# Reshaping a minibinder against an HPt domain

The target is an HPt domain-containing protein from Bacteroidota. Its binding site is mostly helical, with greasy side chains such as Met21, Ile32 and Leu35 set among the acidic Glu31, Glu38 and Glu69. It is numbered along this sequence: MDELANNNNTPVPDISYLKEMVGDDKETIKEIILLFLEQAPLRMKALKESVQSDDHTKLKTISHSLITELTTVGILSVINDLKRINTASKDMDDLTETVDKIIKAINDGMQGLKTLI

The binder has 92 residues and meets the site with its second and third helices. It starts as: SERFERKMKEAEEEAERSLREIRRMDPEEALEFLRRVLRSMWRRALEAVYEIYFENEDAGGDPDEEAMPFFRFFLFLLAPLVKEVRRRGRRQ

Structure prediction before any mutation:
Amino acid sequence: MDELANNNNTPVPDISYLKEMVGDDKETIKEIILLFLEQAPLRMKALKESVQSDDHTKLKTISHSLITELTTVGILSVINDLKRINTASKDMDDLTETVDKIIKAINDGMQGLKTLI
Amino acid sequence: SERFERKMKEAEEEAERSLREIRRMDPEEALEFLRRVLRSMWRRALEAVYEIYFENEDAGGDPDEEAMPFFRFFLFLLAPLVKEVRRRGRRQ
Repeated sequence: MDELANNNNTPVPDISYLKEMVGDDKETIKEIILLFLEQAPLRMKALKESVQSDDHTKLKTISHSLITELTTVGILSVINDLKRINTASKDMDDLTETVDKIIKAINDGMQGLKTLI
Repeated sequence: SERFERKMKEAEEEAERSLREIRRMDPEEALEFLRRVLRSMWRRALEAVYEIYFENEDAGGDPDEEAMPFFRFFLFLLAPLVKEVRRRGRRQ
């Protein structure tokens, strides 16, 4: 079981997208990462609340924003989960479980992003 | 689309106005202003991306493929603002 814990070493997100757009401008990359780190907790809170209130309109809006934001900073493991919520959250019998997975992935990605600033 | 082009023009105009304001501020004030502008533009960019997606939903496209060119353009607009604030803070 320690091998599973060893595999929990969170990889640093791939910021290739940011580098493509702003070049090797470390100051701009840092400000964008800081902005994401500021906004992501608000997104996660809103996502949880939307599940609890069964608000599928908000689920669609938040998931779309997160697809864009996570792609930008290179947190890619849950993009397909977010697309499922965005298009068909009413049909998901695993919605709460999926949102919890997304929140964990975002928190793990945030830890990795902090090492880059 | 006409709405997409309007959103891009609005983003350009906001970036240009913000750059002019940054140049008139002292360095400390400019950094605080920059961060307010970045938050505002980030929120507006995401709202615009959502509206573009909504307009193209009937086209059957992948939302992140249709929205990402606009968001890339938005990131392009931010870089000069950050550079100007850092240039002024570093030299001043």

All structures and binding effects here come from a prediction model, not from experiments. Each mutant is compared with the parent, the best design so far, and substitutions are always in the binder.

## Glutamine in place of Phe76

Phe76, on the third helix, has no lasting contact with the target. Provided glutamine is present, the binder's hold is predicted to tighten. Gln76 hydrogen-bonds to the backbone of target Met21, probably giving an idle position a useful job. This mutant becomes the parent.

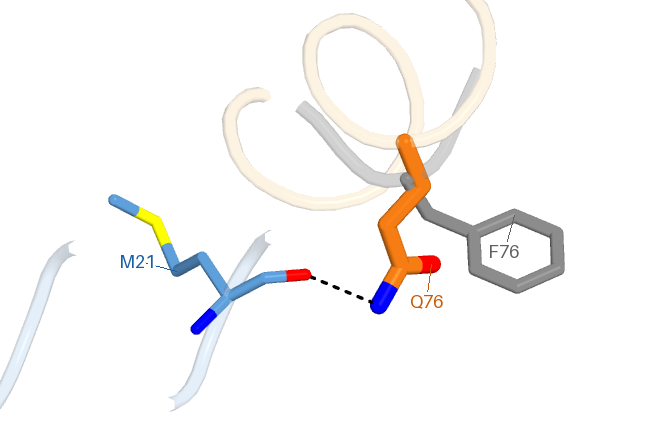
Glutamine in place of Phe76 beside target Met21, with the old side chain gray, the new one orange and target residues blue. Only one of the repeated predictions is pictured each time, with dashes for its possible hydrogen bonds; the text counts only contacts that most of the models share.

## Tyrosine in place of Leu38

Leu38, on the second helix, only grazes target Glu31 and Leu35. In the modelled complex, tyrosine here sharply reduces affinity. The ring presses against both residues, so the extra contact may really be crowding. Leucine stays.

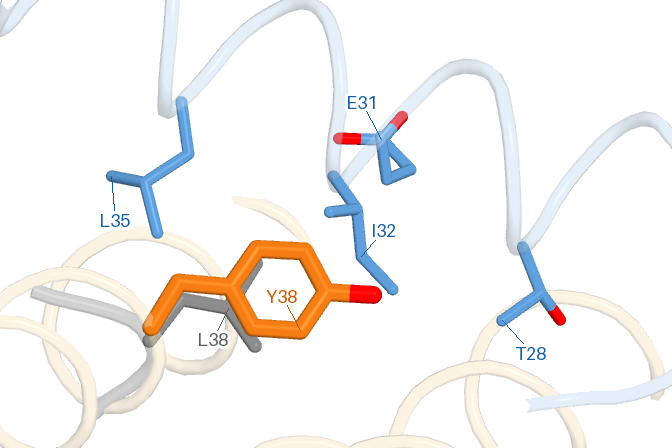
Tyrosine in place of Leu38, with target Thr28, Glu31, Ile32 and Leu35.

## Phenylalanine in place of Trp42, tyrosine of Leu46 and Arg72, aspartate of Pro63

Trp42 lies against target Ile32 and Leu35 and hydrogen-bonds to Glu69. Leu46 meets target Ser65, Thr68 and Glu69, while Pro63 touches target Ile67 and Arg72 target Met21. Predicted affinity worsens greatly, and the mutant cannot be placed reliably. Disturbing central positions 42 and 46 is a plausible cause, but no substitution can be singled out. None is kept.

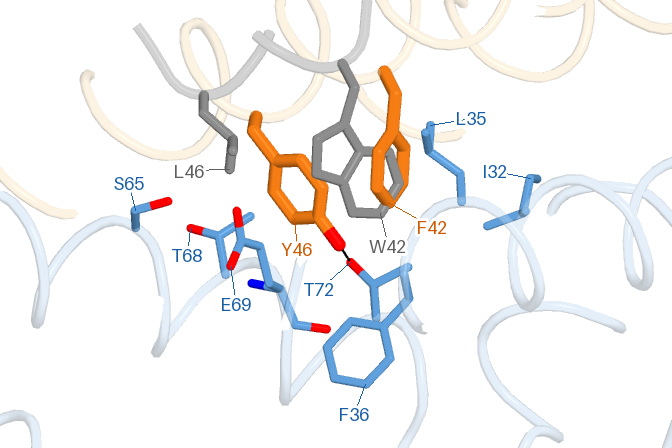
Phenylalanine in place of Trp42 and tyrosine in place of Leu46, with target Ile32, Leu35, Thr68 and Glu69.

## Threonine in place of Leu75

Leu75, on the third helix, rests against target Met21. Here threonine lowers predicted binding. It touches target Met21 and Ile32, but a small polar side chain probably suits these greasy neighbours less well. The parent stands.

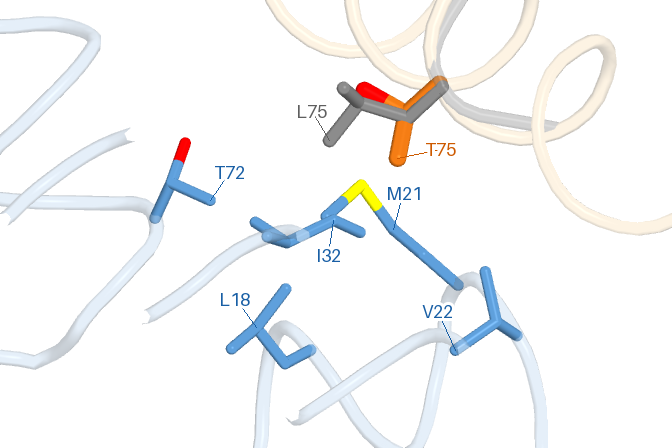
Threonine in place of Leu75, with target Leu18, Met21, Val22 and Ile32.

## Phenylalanine in place of Leu75

The same leucine beside target Met21 now becomes an aromatic ring. This is predicted to strongly disfavor binding. Phe75 also reaches target Met21 and Ile32, while binder Val82 loses target Glu31 and binder Lys83 loses target Asp25. The two mutants suggest that the spot needs leucine's shape as well as its greasiness, and leucine remains.

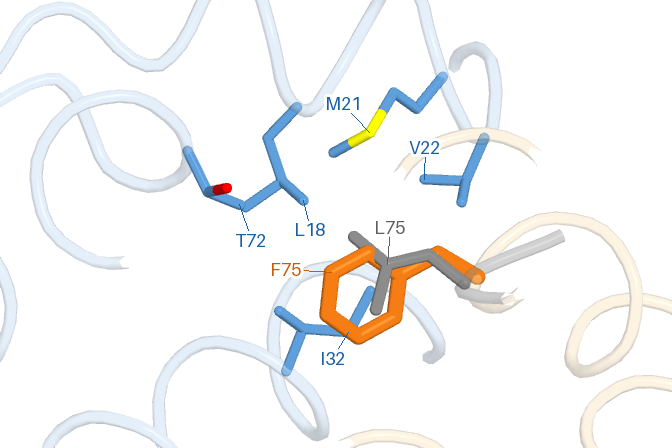
Phenylalanine in place of Leu75, with target Leu18, Met21, Val22 and Ile32.

## Glutamate in place of Asp62

Asp62, in a loop, forms a salt bridge with target Lys83. With glutamate present, the binder's grip is expected to hold about steady. The bridge survives, so the extra length seems easily absorbed. The parent is unchanged.

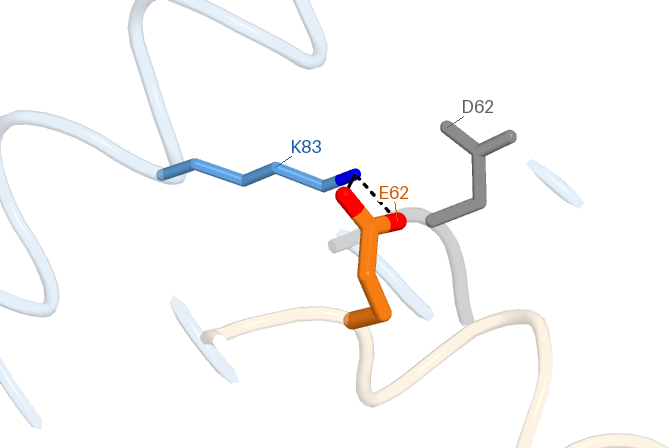
Glutamate in place of Asp62, with target Lys83.

## Phenylalanine in place of Trp42, leucine of Tyr53 and Gln76, valine of Arg72

Trp42 sits among target Ile32, Leu35 and Glu69, Tyr53 leans on target His64, and Arg72 and Gln76 meet target Met21. In the computed complex, this combination greatly reduces affinity. Val72 and Leu76 find greasy contacts around target Met21, but Leu53 hardly reaches target His64, and the hydrogen bonds from positions 42 and 76 vanish. Those losses may matter, though their shares are unknown. The set is dropped.

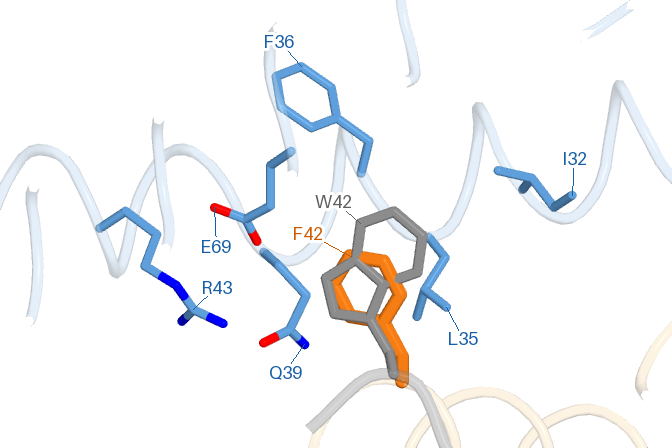
Phenylalanine in place of Trp42, with target Ile32, Leu35, Gln39 and Glu69.

## Glutamine in place of Phe71

Phe71, on the third helix, covers target Thr68 and Thr72. Predicted affinity worsens with glutamine. Gln71 still touches target Thr68 and hydrogen-bonds to Thr72, but that apparently fails to repay the loss of the ring's broad nonpolar face. Phenylalanine stays.

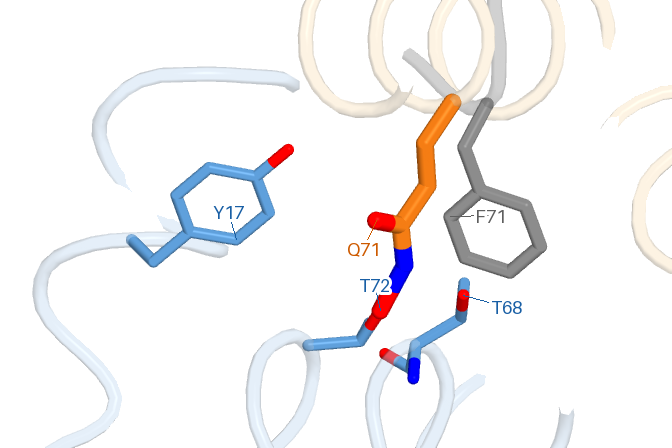
Glutamine in place of Phe71, with target Tyr17, Thr68 and Thr72.

## Arginine in place of Lys83

The binder's Lys83 lies against target Asp25. Here arginine keeps predicted binding steady. It merely brushes target Asp25 and Thr28, suggesting that close contact at this edge matters little. Lysine is retained.

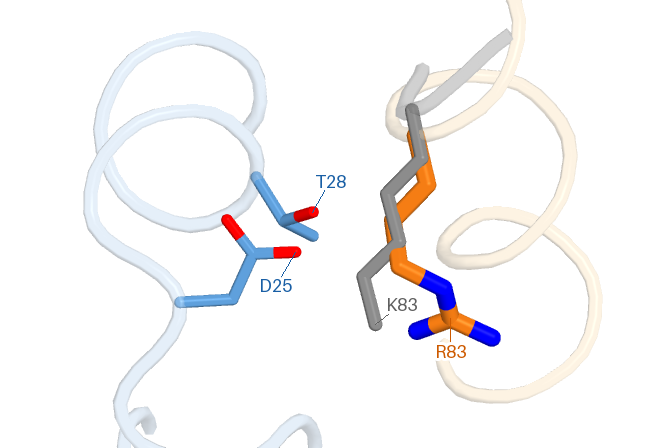
Arginine in place of binder Lys83, with target Asp25 and Thr28.

## Tyrosine in place of Val82

Val82 touches target Glu27, Thr28 and Glu31. Tyrosine in this part of the third helix has a roughly neutral influence on modelled binding. Of those partners it keeps only Glu31, while binder Leu75 gains target Ile32, so gains and losses may cancel. Valine stays.

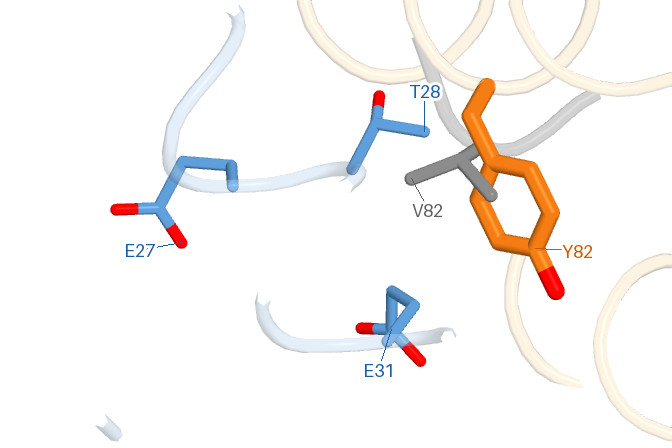
Tyrosine in place of Val82, with target Glu27, Thr28 and Glu31.

## Histidine in place of Arg35

Arg35, on the second helix, makes a salt bridge with target Glu31. Provided histidine is present, the predicted hold stays much the same. His35 hydrogen-bonds to that glutamate, so a full positive charge seems unnecessary. The parent stands.

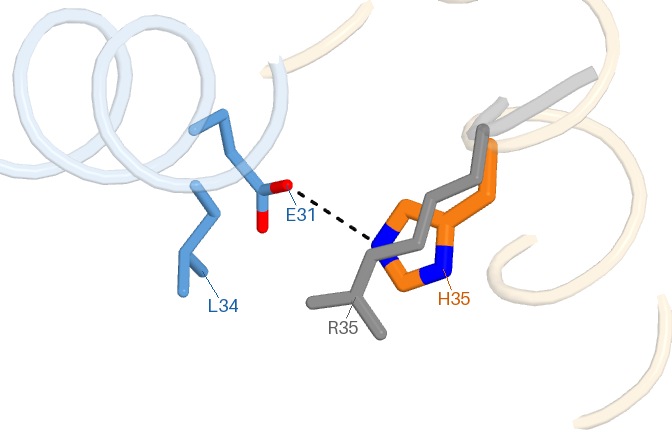
Histidine in place of Arg35, with target Glu31 and Leu34.

## Isoleucine in place of Asp62

This substitution removes the loop charge that pairs with target Lys83. For the modelled complex, it is about affinity-neutral. Ile62 simply rests against the lysine, which suggests the salt bridge is worth little. Aspartate remains.

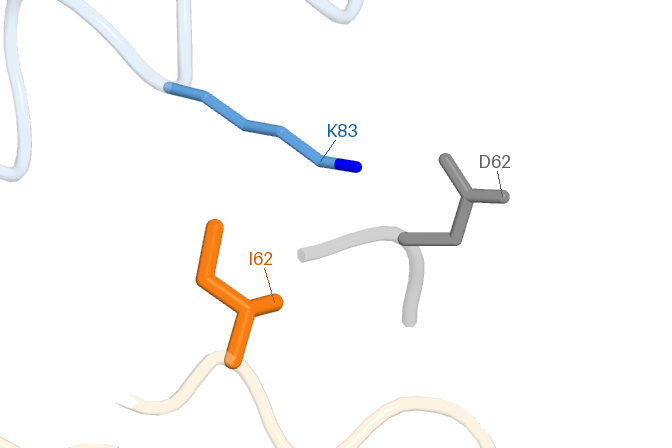
Isoleucine in place of Asp62 beside target Lys83, with the old binder laid onto the new pose.

## Glutamate in place of Tyr50

Tyr50, on the second helix, lies against target Thr61 and His64. Predicted affinity improves with glutamate. Glu50 keeps only target Thr61, while binder Asp64 gains a hydrogen bond to target His64 and contact with Ile67. An acid may suit this polar patch near target Lys60 better than a bulky ring. This mutant becomes the parent.

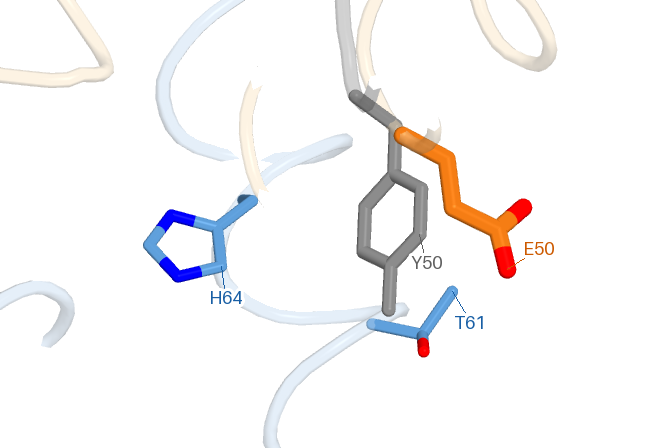
Glutamate in place of Tyr50, with target Thr61 and His64.

## Glutamine in place of Met68

Met68, on the third helix, touches target Tyr17, Thr68 and Thr71. Here glutamine leaves predicted binding about level. Similar in length, it loses target Thr68 but hydrogen-bonds to Tyr17, apparently an even trade. Methionine stays.

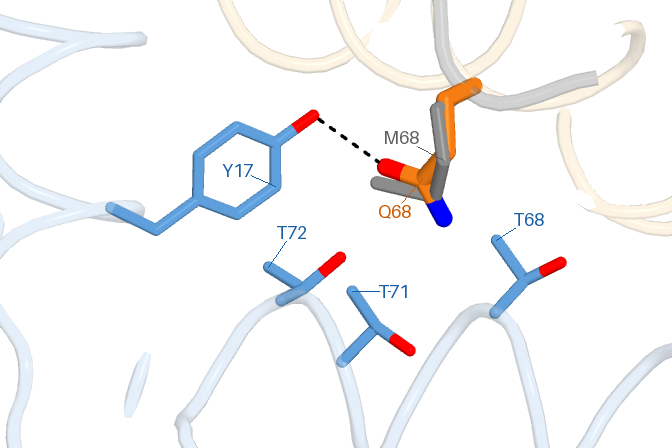
Glutamine in place of Met68, with target Tyr17, Thr68, Thr71 and Thr72.

## Tryptophan in place of Arg35, aspartate of Glu50, glutamate of Asp64, glutamine of Arg86

Arg35 pairs with target Glu31, and Arg86 with target Glu27 and Glu31. Glu50 touches target Thr61, and Asp64 meets target His64 and Ile67. Together, the substitutions are predicted to favor binding.

Trp35 hydrogen-bonds to target Glu31 and lies against Leu34 and Leu35. Asp50 hydrogen-bonds to target Thr61 and His64, Glu64 forms a salt bridge with target Lys83, and Gln86 touches target Glu27. Added nonpolar contact and well-placed acids may outweigh the lost arginine bridges, though no substitution earns the credit alone. All four enter the parent.

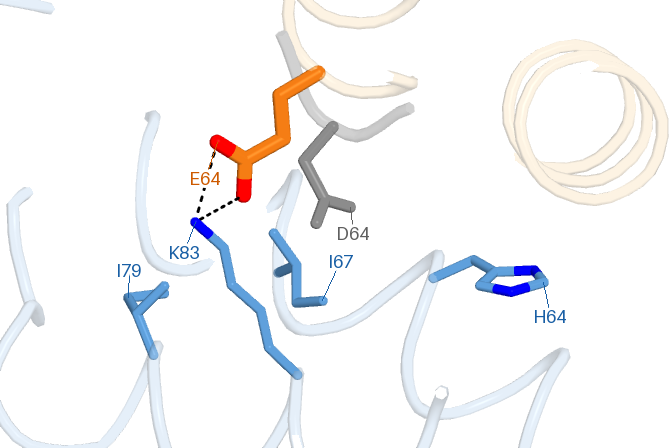
Glutamate in place of Asp64, with target His64, Ile67, Ile79 and Lys83.

## Leucine in place of Arg39, histidine of Asp50, tyrosine of Met68, glutamate of Gln92

Arg39 pairs with target Glu38, Asp50 bonds to target Thr61 and His64, and Met68 touches target Tyr17, Thr68 and Thr71. The terminal Gln92 has no steady partner. With these substitutions present, the hold is predicted to loosen greatly, and no trustworthy arrangement emerges. Lost charges or added bulk could be responsible, but there are no contacts to judge by. The parent stands.

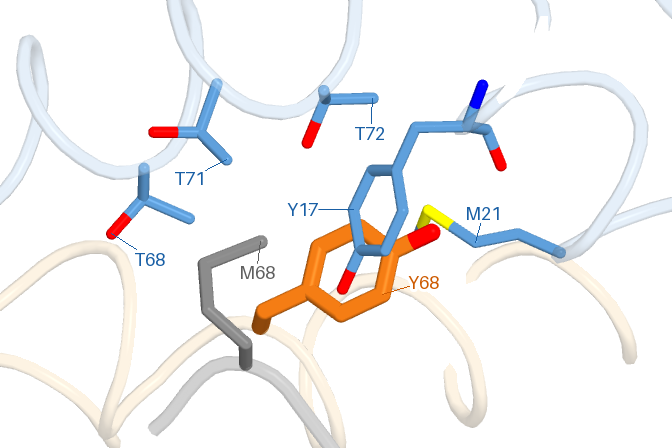
Tyrosine in place of Met68, laid onto the earlier design's pose, with target Tyr17, Met21, Thr68 and Thr71.

## Arginine in place of Gln86

Gln86 touches target Glu27, and this substitution restores the starting residue. In the computed complex, it is roughly affinity-neutral. Arg86 regains a salt bridge with target Glu31 to no clear benefit, suggesting that the earlier gain came from the other substitutions. Glutamine stays.

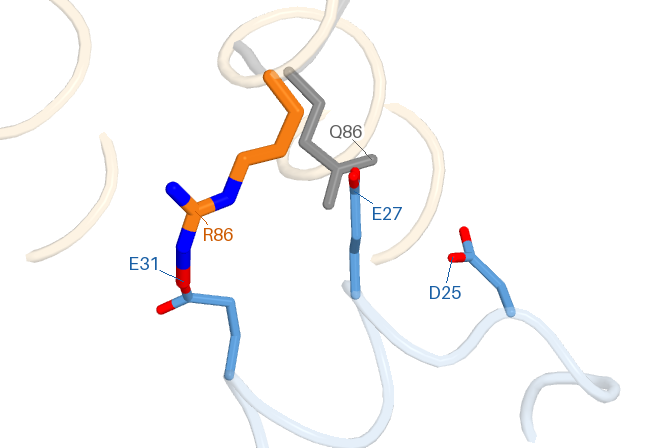
Arginine in place of Gln86, with target Asp25, Glu27 and Glu31.

## Tyrosine in place of Leu31

The binder's Leu31, on the second helix, makes no consistent contact with the target. Predicted affinity is maintained with tyrosine. Tyr31 hydrogen-bonds to target Glu31, perhaps adding little because binder Trp35 already does so. The parent is unchanged.

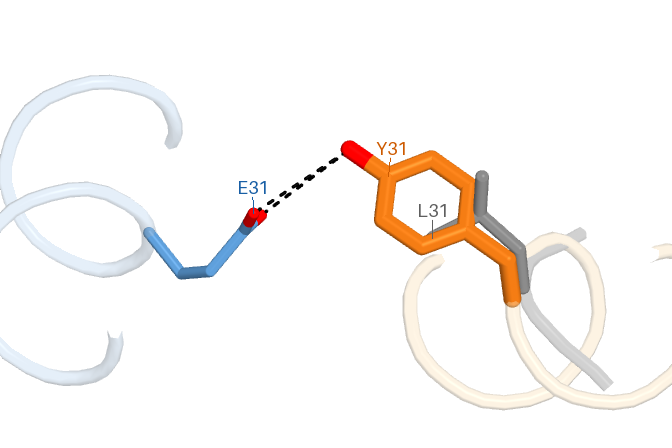
Tyrosine in place of binder Leu31, with target Glu31.

## Tyrosine in place of Trp35, asparagine of Asp50, valine of Glu64, tryptophan of Met68

Trp35 meets target Glu31, Leu34 and Leu35, and Asp50 bonds to target Thr61 and His64. Glu64 pairs with target Lys83, and Met68 touches target Tyr17, Thr68 and Thr71. Here the combination lowers predicted binding.

Tyr35 loses the target's leucines, Asn50 moves its hydrogen bonding to target Ser65, Val64 gives up the salt bridge, and Trp68 shifts toward target Met21 and Thr72. Any of these could contribute, and none is kept.

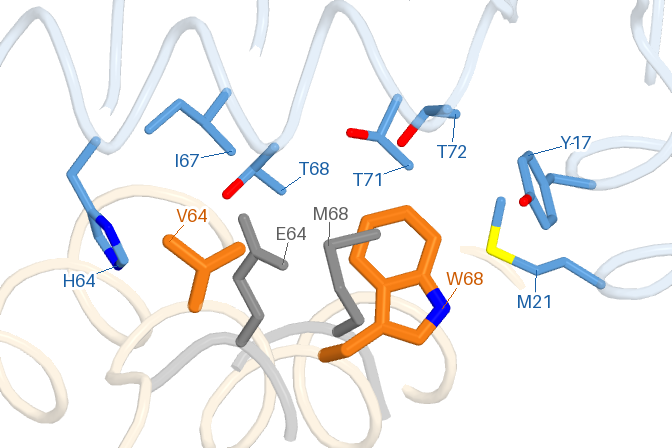
Valine in place of Glu64 and tryptophan in place of Met68, with target Met21, Ile67, Thr71 and Thr72.

## What this target wants from a binder

The best design carries Trp35, Asp50, Glu64, Gln76 and Gln86. It is predicted to bind far better than the start, with a confidently modelled interface. Its sequence is: SERFERKMKEAEEEAERSLREIRRMDPEEALEFLWRVLRSMWRRALEAVDEIYFENEDAGGDPEEEAMPFFRFFLQLLAPLVKEVQRRGRRQ

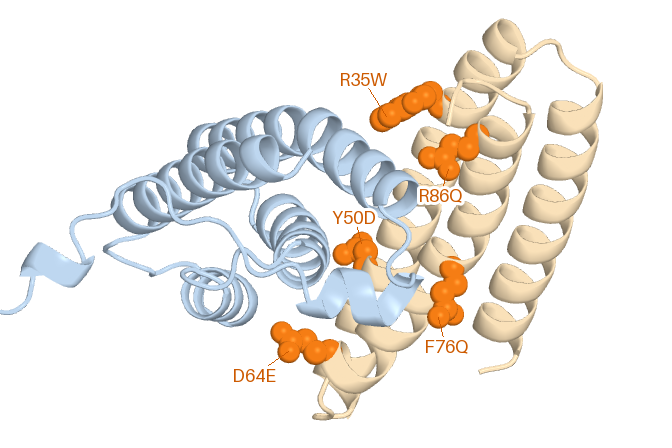
The whole final complex, with the target pale blue, the binder pale orange and side chains that differ from the start as orange spheres.

The predictions favor a well-fitted nonpolar centre on the binder: Leu75 against target Met21, Phe71 over target Thr68 and Thr72, and a modestly sized Leu38 beside target Leu35. Trp42 and Leu46 also sit centrally, though they were only changed in combinations.

Around that centre, they favor glutamine at binder position 76 for the target's Met21 backbone, and an acid at 50 near target Thr61 and His64. Trp35 and Glu64 have support as part of a group. Binder positions 31, 62, 82, 83 and 86 tolerate the alternatives tried, and 68 accepts glutamine.

The predictions argue against the bulky rings tried at 38 and 75, and against polar replacements at 71 and 75. An extra hydrogen bond or salt bridge is no guarantee of better modelled binding, least of all when it costs a good nonpolar fit.